The residue to notice first at this site is a cysteine: it belongs to the Cys-X-X-Cys motif that thioredoxin-like proteins use for redox chemistry. The target is a thiol-disulfide isomerase or thioredoxin from Streptosporangiales, perhaps one domain of it, and the binder is a nanobody. Every structure and outcome here is computed; no assay has measured any of it. Residues are numbered sequentially along each chain shown.

Target: MTGPTIDEIGGPRGERATLVLFSTAFCAPCRATRRVLNEVAAIVSGVAVVEVDAESRLDLVRGLDVTSTPTVLVLDGAGAIVKRASGQPRKIDVIAALGAV
Starting nanobody, the first incumbent: EVKLVESGGGLVQPGGSLRLSCAASGSISRFLVMGWYRQTPGKQRDLVADIHSDGSIKYGDSVKGRFTISRDNTKNTVYLQMNSLKPEDTAVYYCYGLDKQNRFYWGQGTQVTVSS

This is the structural model for those sequences.
């Protein structure tokens, strides 16, 4: 069985890249990660941030093999996943990942 | 490592009832969320029900009013009571958990078939 496609994530897509955050309501590092991603999107043009509530989207969690929260996916302009990070990323690492898109 | 094992699936007639169990190999107090989702052949996965550590419960729209989730901390087990079963409830039912370290756990699934 194939899991859900990236198109099923929904939300705004960035012209350059999309940062997808998987989170839950009970996850303190998820809130810190959200702040980091929003700060990066404010600096780097063409970047959208999409937050997925993992409890509401278990189809995506299982289908994309998201094993923990937070998890951040970096999508390029075409919607392909080019990077994945588990746990709270450092701001510099997010910026570096966007440089590779 | 903690394992989740489902049981209680089977074949049942429309209008019948089944009770699914999800036994954890350790204390279920380690979980922020435990619950059930199902996979219908050829269709997408959908949430059936889950229960949070604070006691709040969420049900999928298609099962609300017919299914009841509960937990027994002394037996480290989460239950799904399924009443008024319909053919469209036929699916593999999976137990899942989210622990306090924000890690997901999945059971192996148990088949429920509702057919005359």
């Amino acid at each position: 069985m194939t899991g859900p496609t990236i198109d099923e994530i929904g939300g705004p897509r960035g012209e350059r890249a999309t940062l997808v955050l998987f989170s839950t309501a009970f996850c303190a590092p998820c809130r810190a990660t959200r702040r980091v991603l929003n700060e990066v999107a404010a600096i780097v043009s063409g970047v959208a941030v999409v937050e997925v509530d993992a409890e509401s989207r278990l189809d995506l969690v299982r289908g994309l093999d998201v094993t923990s929260t937070p998890t951040v996916l970096v999508l390029d302009g075409a919607g392909a996943i080019v990077k994945r990070a588990s746990g709270q990323p450092r701001k510099i690492d997010v910026i570096a990942a966007l440089g590779a898109v | 490592e903690v394992k989740l094992v489902e049981s209680g699936g089977g074949l049942v007639q429309p209008g019948g009832s089944l009770r699914l169990s999800c036994a954890a190999s350790g204390s279920i107090s380690r979980f922020l969320v435990m619950g059930w989702y199902r996979q219908t052949p050829g269709k997408q996965r959908d949430l059936v029900a889950d229960i949070h550590s604070d006691g709040s419960i969420k049900y999928g729209d298609s099962v609300k009013g017919r299914f009841t989730i509960s937990r027994d901390n002394t037996k480290n087990t989460v239950y799904l009571q399924m009443n008024s079963l319909k053919p469209e409830d036929t699916a593999v039912y999976y137990c899942y958990g989210l622990d306090k370290q924000n890690r997901f756990y999945w059971g192996q699934g148990t088949q429920v078939t509702v057919s005359s």

That cysteine is the target's C27. Loop residues T24, F26 and V66 to T69 surround it, and helices add greasy L58 and V61 beside charged E8, E55, D59 and R62. What does the starting nanobody set against them? In the model, its CDR3 places N102 at C27 and T69, F104 over V61 and T67 to T69, Y96 on L58, and L98 on T24. H52 in CDR2 meets F26, while framework residues Y37, R45 and W106 cover D59, V61 and R62.

Now take the first round, with two CDR3 swaps, N102F and F104V. In the incumbent, N102 sits against C27 and T69, and F104 covers V61, T67, S68 and T69. Each also shares a backbone-to-backbone H-bond, N102 with T69 and F104 with T67. Can a large ring replace the small amide while a small aliphatic replaces the ring?

Prediction: the pair ranks far lower. The model finds no dependable placement for F102 or V104, so there are no new contacts to read. The changed sizes probably suit these spots poorly, though the round cannot say which swap does the harm. The incumbent stays.

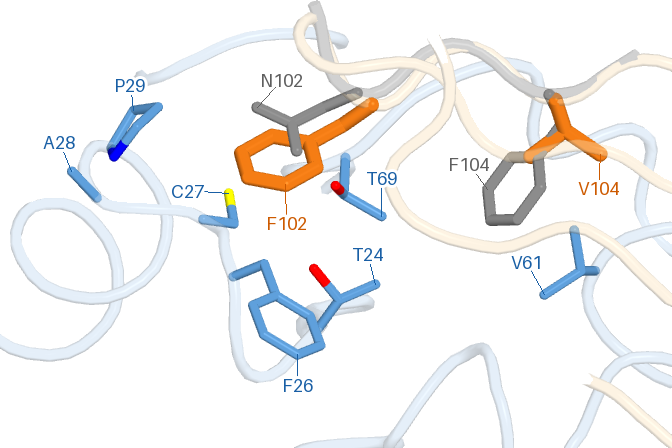
The swaps N102F and F104V, laid onto the earlier design's pose (old side chains gray, new ones orange), near the target's T24, F26, C27, A28, P29, V61 and T69 (blue). Dashes in these pictures mark polar contacts in a single prediction; a bond that most other predictions lack is treated as absent in the text.

What if F104 becomes leucine instead, larger than valine but still without a ring? This round pairs F104L with L32M in CDR1. F104 has the contacts just described; L32 merely grazes F26.

Prediction: far inferior by the score. Again neither new residue is placed reliably. Leucine lacks the flat aromatic face of phenylalanine, which may matter here, but L32M is not cleared of blame. Neither swap is kept.

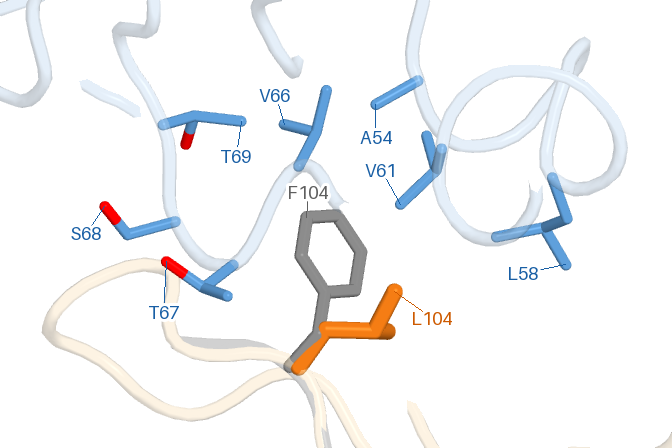
The swap F104L, laid onto the earlier design's pose, near the target's A54, L58, V61, V66, T67, S68 and T69.

Next, L32Y in CDR1 and H52W in CDR2. L32 has only its slight touch on F26, and H52 rests on that same phenylalanine. Do two larger aromatics do more here?

Prediction: the pair is predicted to boost binding. Y32 now lies against F26 and H-bonds to E55, while W52 moves onto E55. Nearby, Y37 exchanges its H-bond to R62 for packing on D59 and R62, Y94 reaches R62, and F104 leaves S68 and T69. Tyrosine offers both a ring and a hydroxyl, which plausibly suits F26 beside an acid. The credit remains shared, and both swaps enter the incumbent.

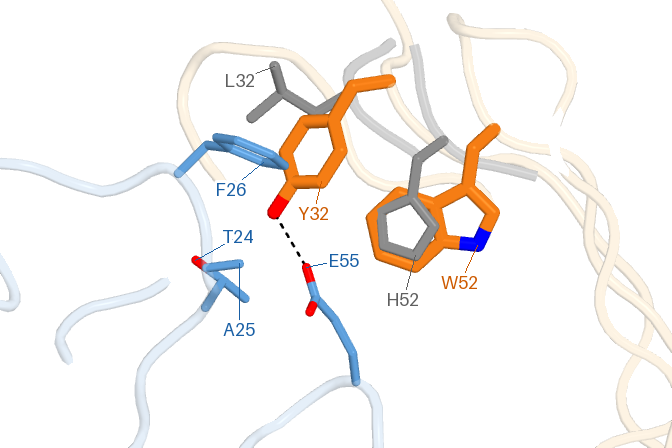
The swaps L32Y and H52W near the target's T24, A25, F26 and E55.

Do residues that never settle on the target matter? This round makes three swaps, I28L in CDR1, I57L in CDR2 and D99S in CDR3, and none of the old residues has a steady contact.

Prediction: predicted binding is about unchanged. The new residues make no steady contact either, which fits the flat result. Elsewhere, Y32 gains an H-bond to the backbone of F26 and W52 packs against F26, but N102 loses H-bonds to T24 and to F26's backbone. The incumbent carries on without these swaps.

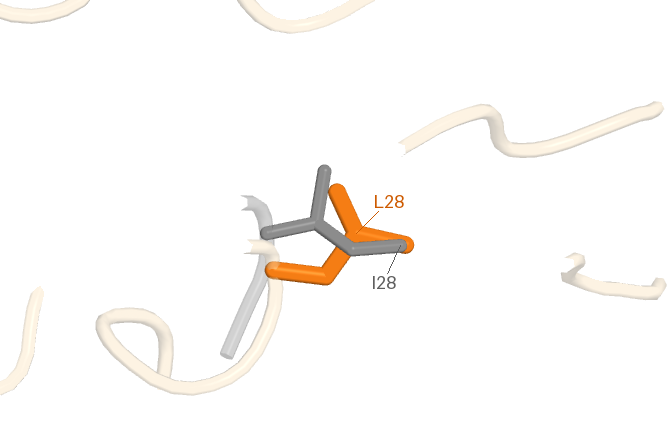
The swap I28L in CDR1, with no target residue close enough to be drawn.

How exact must the chemistry be? W52Y, Y96F and N102Q are all modest changes. W52 packs on E55 and Y96 on L58. N102 touches C27 and T69, its side chain H-bonds to T24 and the backbone of F26, and its backbone bonds with that of T69.

Prediction: the trio is predicted to be severely damaging. Y52 only skims E55, yet F96 keeps L58, and Q102 keeps its H-bonds and C27, even adding an H-bond to T69. These contacts do not explain so large a fall, and the three swaps cannot be separated. The incumbent holds.

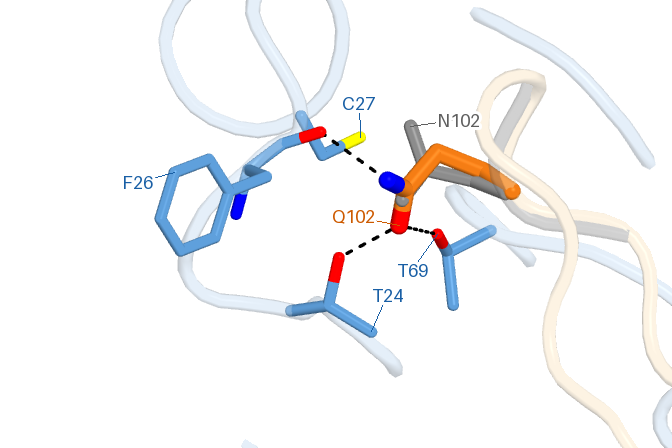
The swap N102Q near the target's T24, F26, C27 and T69.

Position 52 now changes alone: W52K, in CDR2. The tryptophan lies against E55. What happens when a broad ring gives way to a flexible, positively charged chain?

Prediction: superior by the score. K52 itself finds no steady contact, but framework R45 gains a salt bridge with E8. That pairing of opposite charges may be part of the gain, though how K52 would promote it is unclear. As the only swap, W52K earns the credit and joins the incumbent.

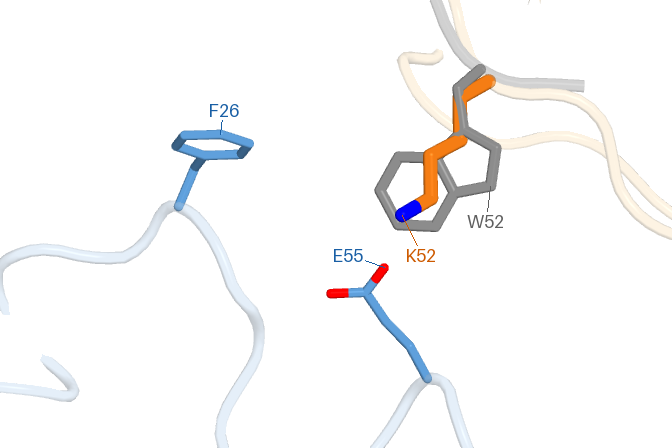
The swap W52K near the target's F26 and E55.

Another single swap follows, D99S in CDR3. D99 has no steady contact with the target. Does removing its negative charge alter anything?

Prediction: tolerated, with little change either way. S99 touches nothing steadily, as expected for a residue away from the interface, although N102 loses its H-bond to T24. The incumbent keeps D99.

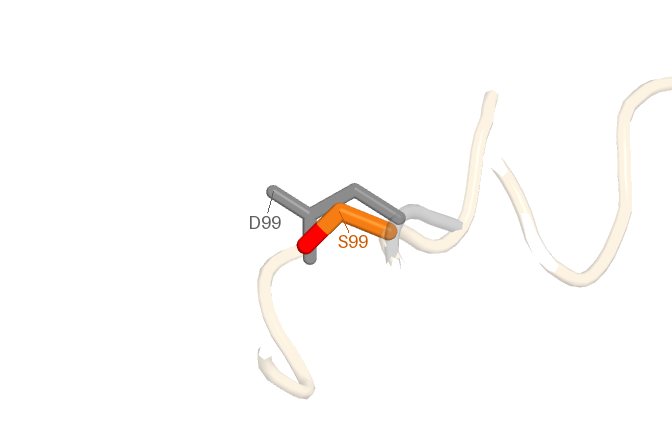
The swap D99S in CDR3, with no target residue close enough to be drawn.

What of R30G and Y32L in CDR1, together with S56G in CDR2? R30 and S56 lack steady contacts, and Y32 now only brushes T24, A25, F26 and E55.

Prediction: this trio ranks far lower. None of the new residues holds the target, Y37 loses L58 and D59, and R45 loses its salt bridge with E8. Losing that charge pair may contribute, but no single swap can be blamed. All three are dropped.

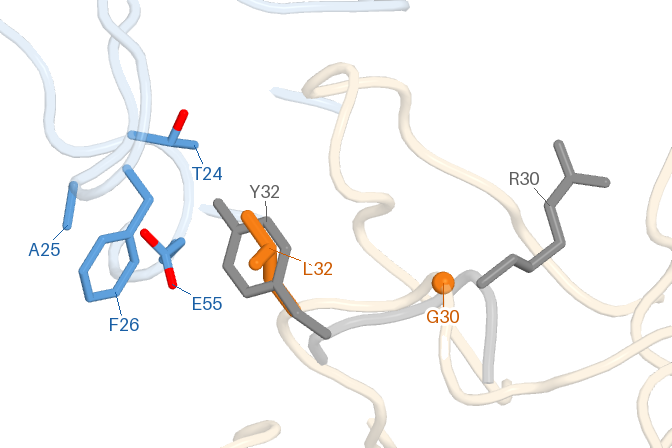
The swaps R30G and Y32L near the target's T24, A25, F26 and E55.

Consider K58S, alone, at the end of CDR2. K58 has no steady target contact. Is it therefore free to change?

Prediction: predicted binding is greatly reduced. S58 makes no steady contact either, and nothing else in the interface shifts to explain the drop. The lysine matters to the prediction for a reason the contacts do not show. It stays in the incumbent.

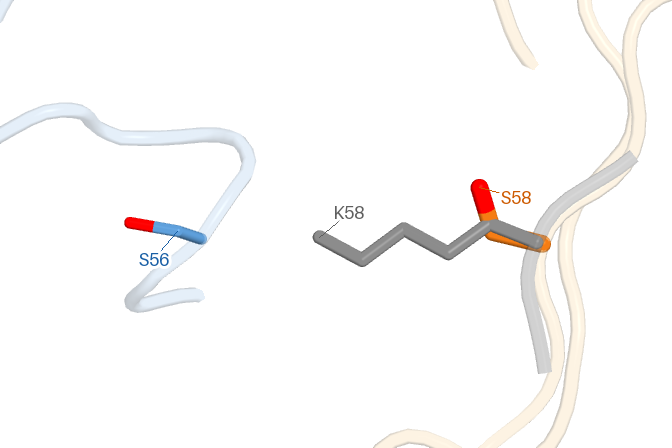
The swap K58S near the target's S56.

Now I28L and Y32L in CDR1 are joined by D99S in CDR3. I28 and D99 have no steady contacts, and Y32 has only its light touches around F26 and E55. Can giving those up cost nothing?

Prediction: this combination is predicted to be advantageous. L28, L32 and S99 all lack steady contacts, so the interface does not explain the gain. D99S made little difference alone, which points to I28L, Y32L or the combination. All three are carried forward, and position 32 is again the starting leucine.

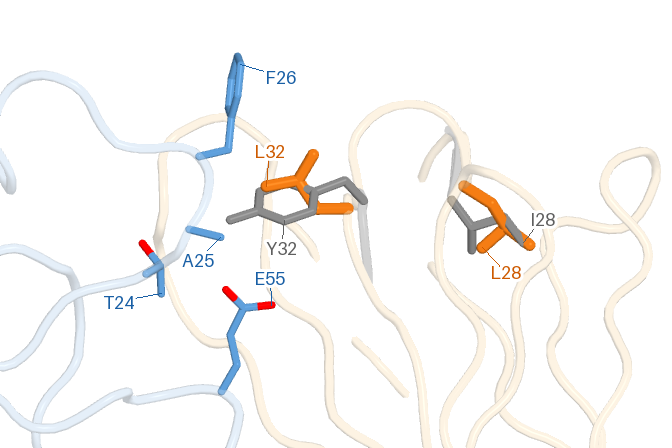
The swaps I28L and Y32L near the target's T24, A25, F26 and E55.

Back to the center of CDR3, with L98A, N102Y and F104L. L98 packs on T24 and E55. N102 H-bonds to T24 and F26's backbone, touches C27, and bonds backbone to backbone with T69. F104 covers A54, L58, V61 and T67, with its backbone bond to T67. Can all three change at once?

Prediction: far inferior by the score. None of the new side chains settles into a trustworthy position. Alanine and leucine probably cover less surface than the residues they replace, but the blame cannot be divided. The incumbent is unchanged.

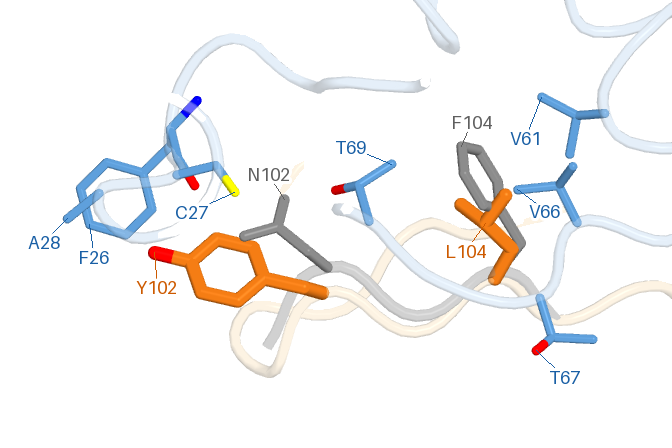
The swaps N102Y and F104L, laid onto the earlier design's pose, near the target's F26, C27, A28, V61, V66, T67 and T69.

Would aromatics at 32 and 52 help now? The swaps are R30G, L32Y and K52Y, and none of the old residues has a steady contact.

Prediction: strongly damaging. Yet Y32 packs on F26, Y52 H-bonds to E55, Y37 gains an H-bond to R62, and W106 reaches V61. Against that, Y37 no longer packs on D59 or R62, and the R45 salt bridge with E8 disappears. Losing that attraction may outweigh the new contacts. None of the three is adopted.

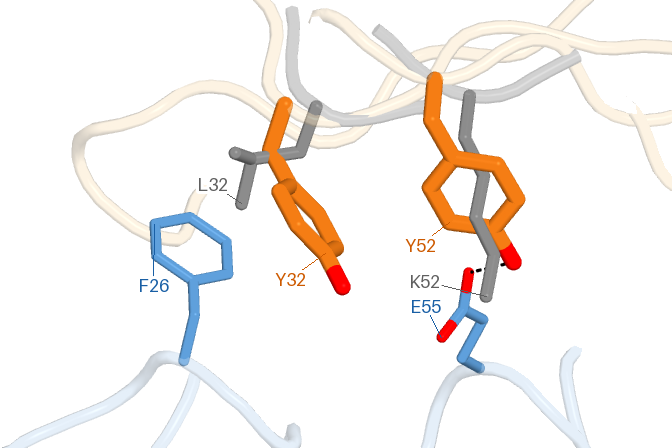
The swaps L32Y and K52Y near the target's F26 and E55.

What if polar side chains spread across CDR3, as Y96T, L98Y and N102S? Y96 packs on L58, L98 on T24 and E55, and N102 holds its H-bonds around C27.

Prediction: the trio ranks far lower. T96 merely brushes L58, and S102 keeps only the backbone bond with T69. Y98 does H-bond to T24 and T69 and packs on T24 and F26, while V33 and K52 also reach F26. But D50 comes near E55, like charge facing like, and Y37 and Y94 lose contacts with R62. The smaller residues at 96 and 102 likely grip less. The incumbent remains.

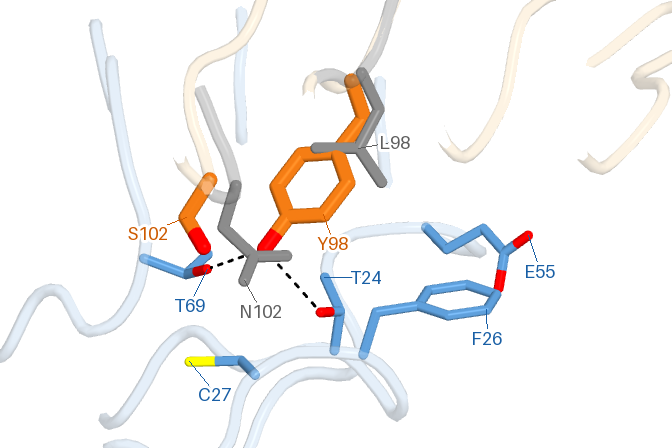
The swaps L98Y and N102S near the target's T24, F26, C27, E55 and T69.

Could an acid at 96 pair with the target's arginine? Y96D comes with F104W. Y96 packs on L58, and F104 covers A54, L58, V61 and T67.

Prediction: predicted binding is reduced, plainly but less drastically than in the previous round. D96 does form a salt bridge with R62, and W104 packs on V61, R62 and T67, keeping its backbone bond. The whole pose shifts, however: L32 meets T24 and E55, V33 meets E55, Y37 leaves L58 and D59, and R45 loses E8. One charge pair is probably gained at the expense of another. Neither swap is kept.

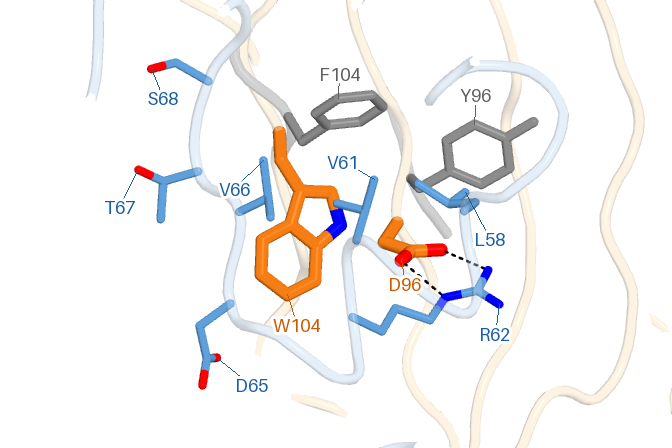
The swaps Y96D and F104W near the target's L58, V61, R62, D65, V66, T67 and S68.

One position, one swap: L98P in CDR3. The leucine packs on T24 and E55. Will proline serve in its place?

Prediction: far lower in rank. P98 has no reliable placement in the model. Proline restricts the backbone, which probably disturbs the loop. L98 stays.

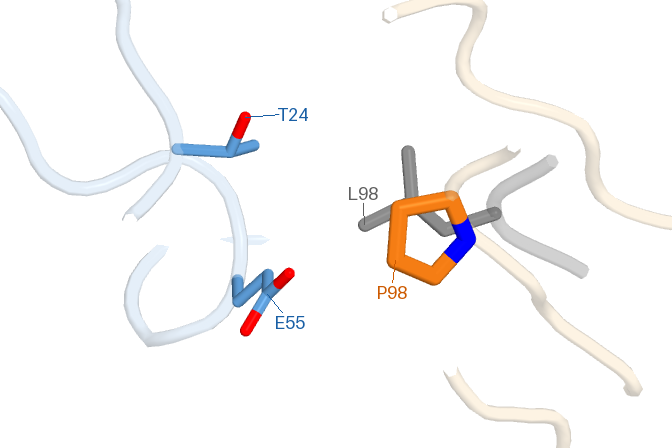
The swap L98P near the target's T24 and E55.

Finally, Y96E and N102D in CDR3. Y96 packs on L58; N102 H-bonds to T24 and F26's backbone, touches C27, and bonds through its backbone with T69. Does negative charge suit either place?

Prediction: the pair is predicted to be highly damaging. Neither E96 nor D102 is placed with any certainty. Both swaps add negative charge to a site already holding E8, E55 and D59, a likely handicap. The incumbent stands.

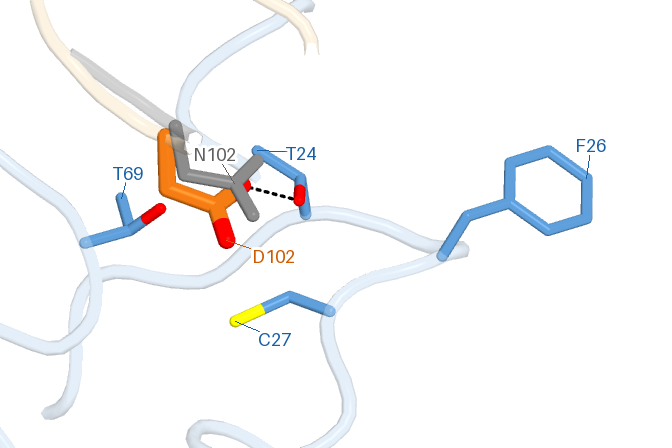
The swap N102D near the target's T24, F26, C27 and T69.

The overall best is therefore the incumbent formed by I28L, Y32L and D99S on top of W52K. Compared with the start, it carries I28L, H52K and D99S, ranks far higher, and has a confidently modelled interface.

Final design: EVKLVESGGGLVQPGGSLRLSCAASGSLSRFLVMGWYRQTPGKQRDLVADIKSDGSIKYGDSVKGRFTISRDNTKNTVYLQMNSLKPEDTAVYYCYGLSKQNRFYWGQGTQVTVSS

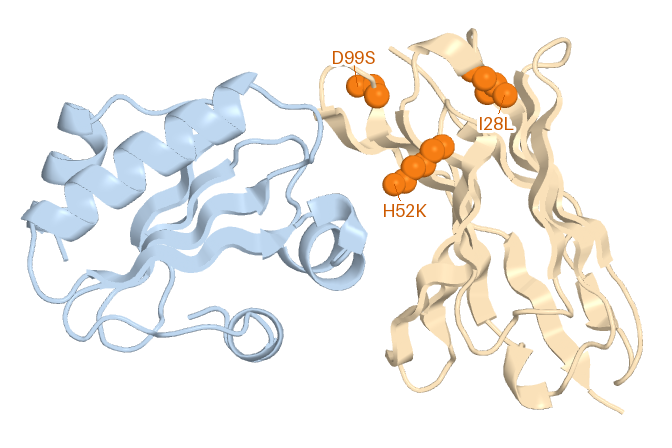
The whole final complex, with the target pale blue, the binder pale orange, and the side chains that differ from the start shown as orange spheres.

What, then, does this target want from a binder? The predictions favor a CDR3 that keeps asparagine at 102, where a compact amide reaches T24 and F26's backbone beside C27. Phenylalanine, glutamine, tyrosine, serine and aspartate there all came in losing rounds, though never alone. They favor phenylalanine at 104 over A54, L58, V61 and T67; valine, leucine and tryptophan all lost, always in company. At 96, an aromatic on L58 looks sensible, but even phenylalanine fell within a trio, so the hydroxyl's role is open. Leucine suits 98, and proline there is clearly disfavored.

Around this core, R45 pairs with E8, Y94 and W106 hold R62, and Y37 spans L58, D59 and R62. At 52, lysine is favored over tryptophan, and tyrosine appeared only in losing groups. K58 is worth keeping despite its missing contacts. Position 99 is tolerant, while 32 depends on its surroundings. Best avoided are added acids near E8, E55 and D59, and the assumption that a residue without contacts is free to change.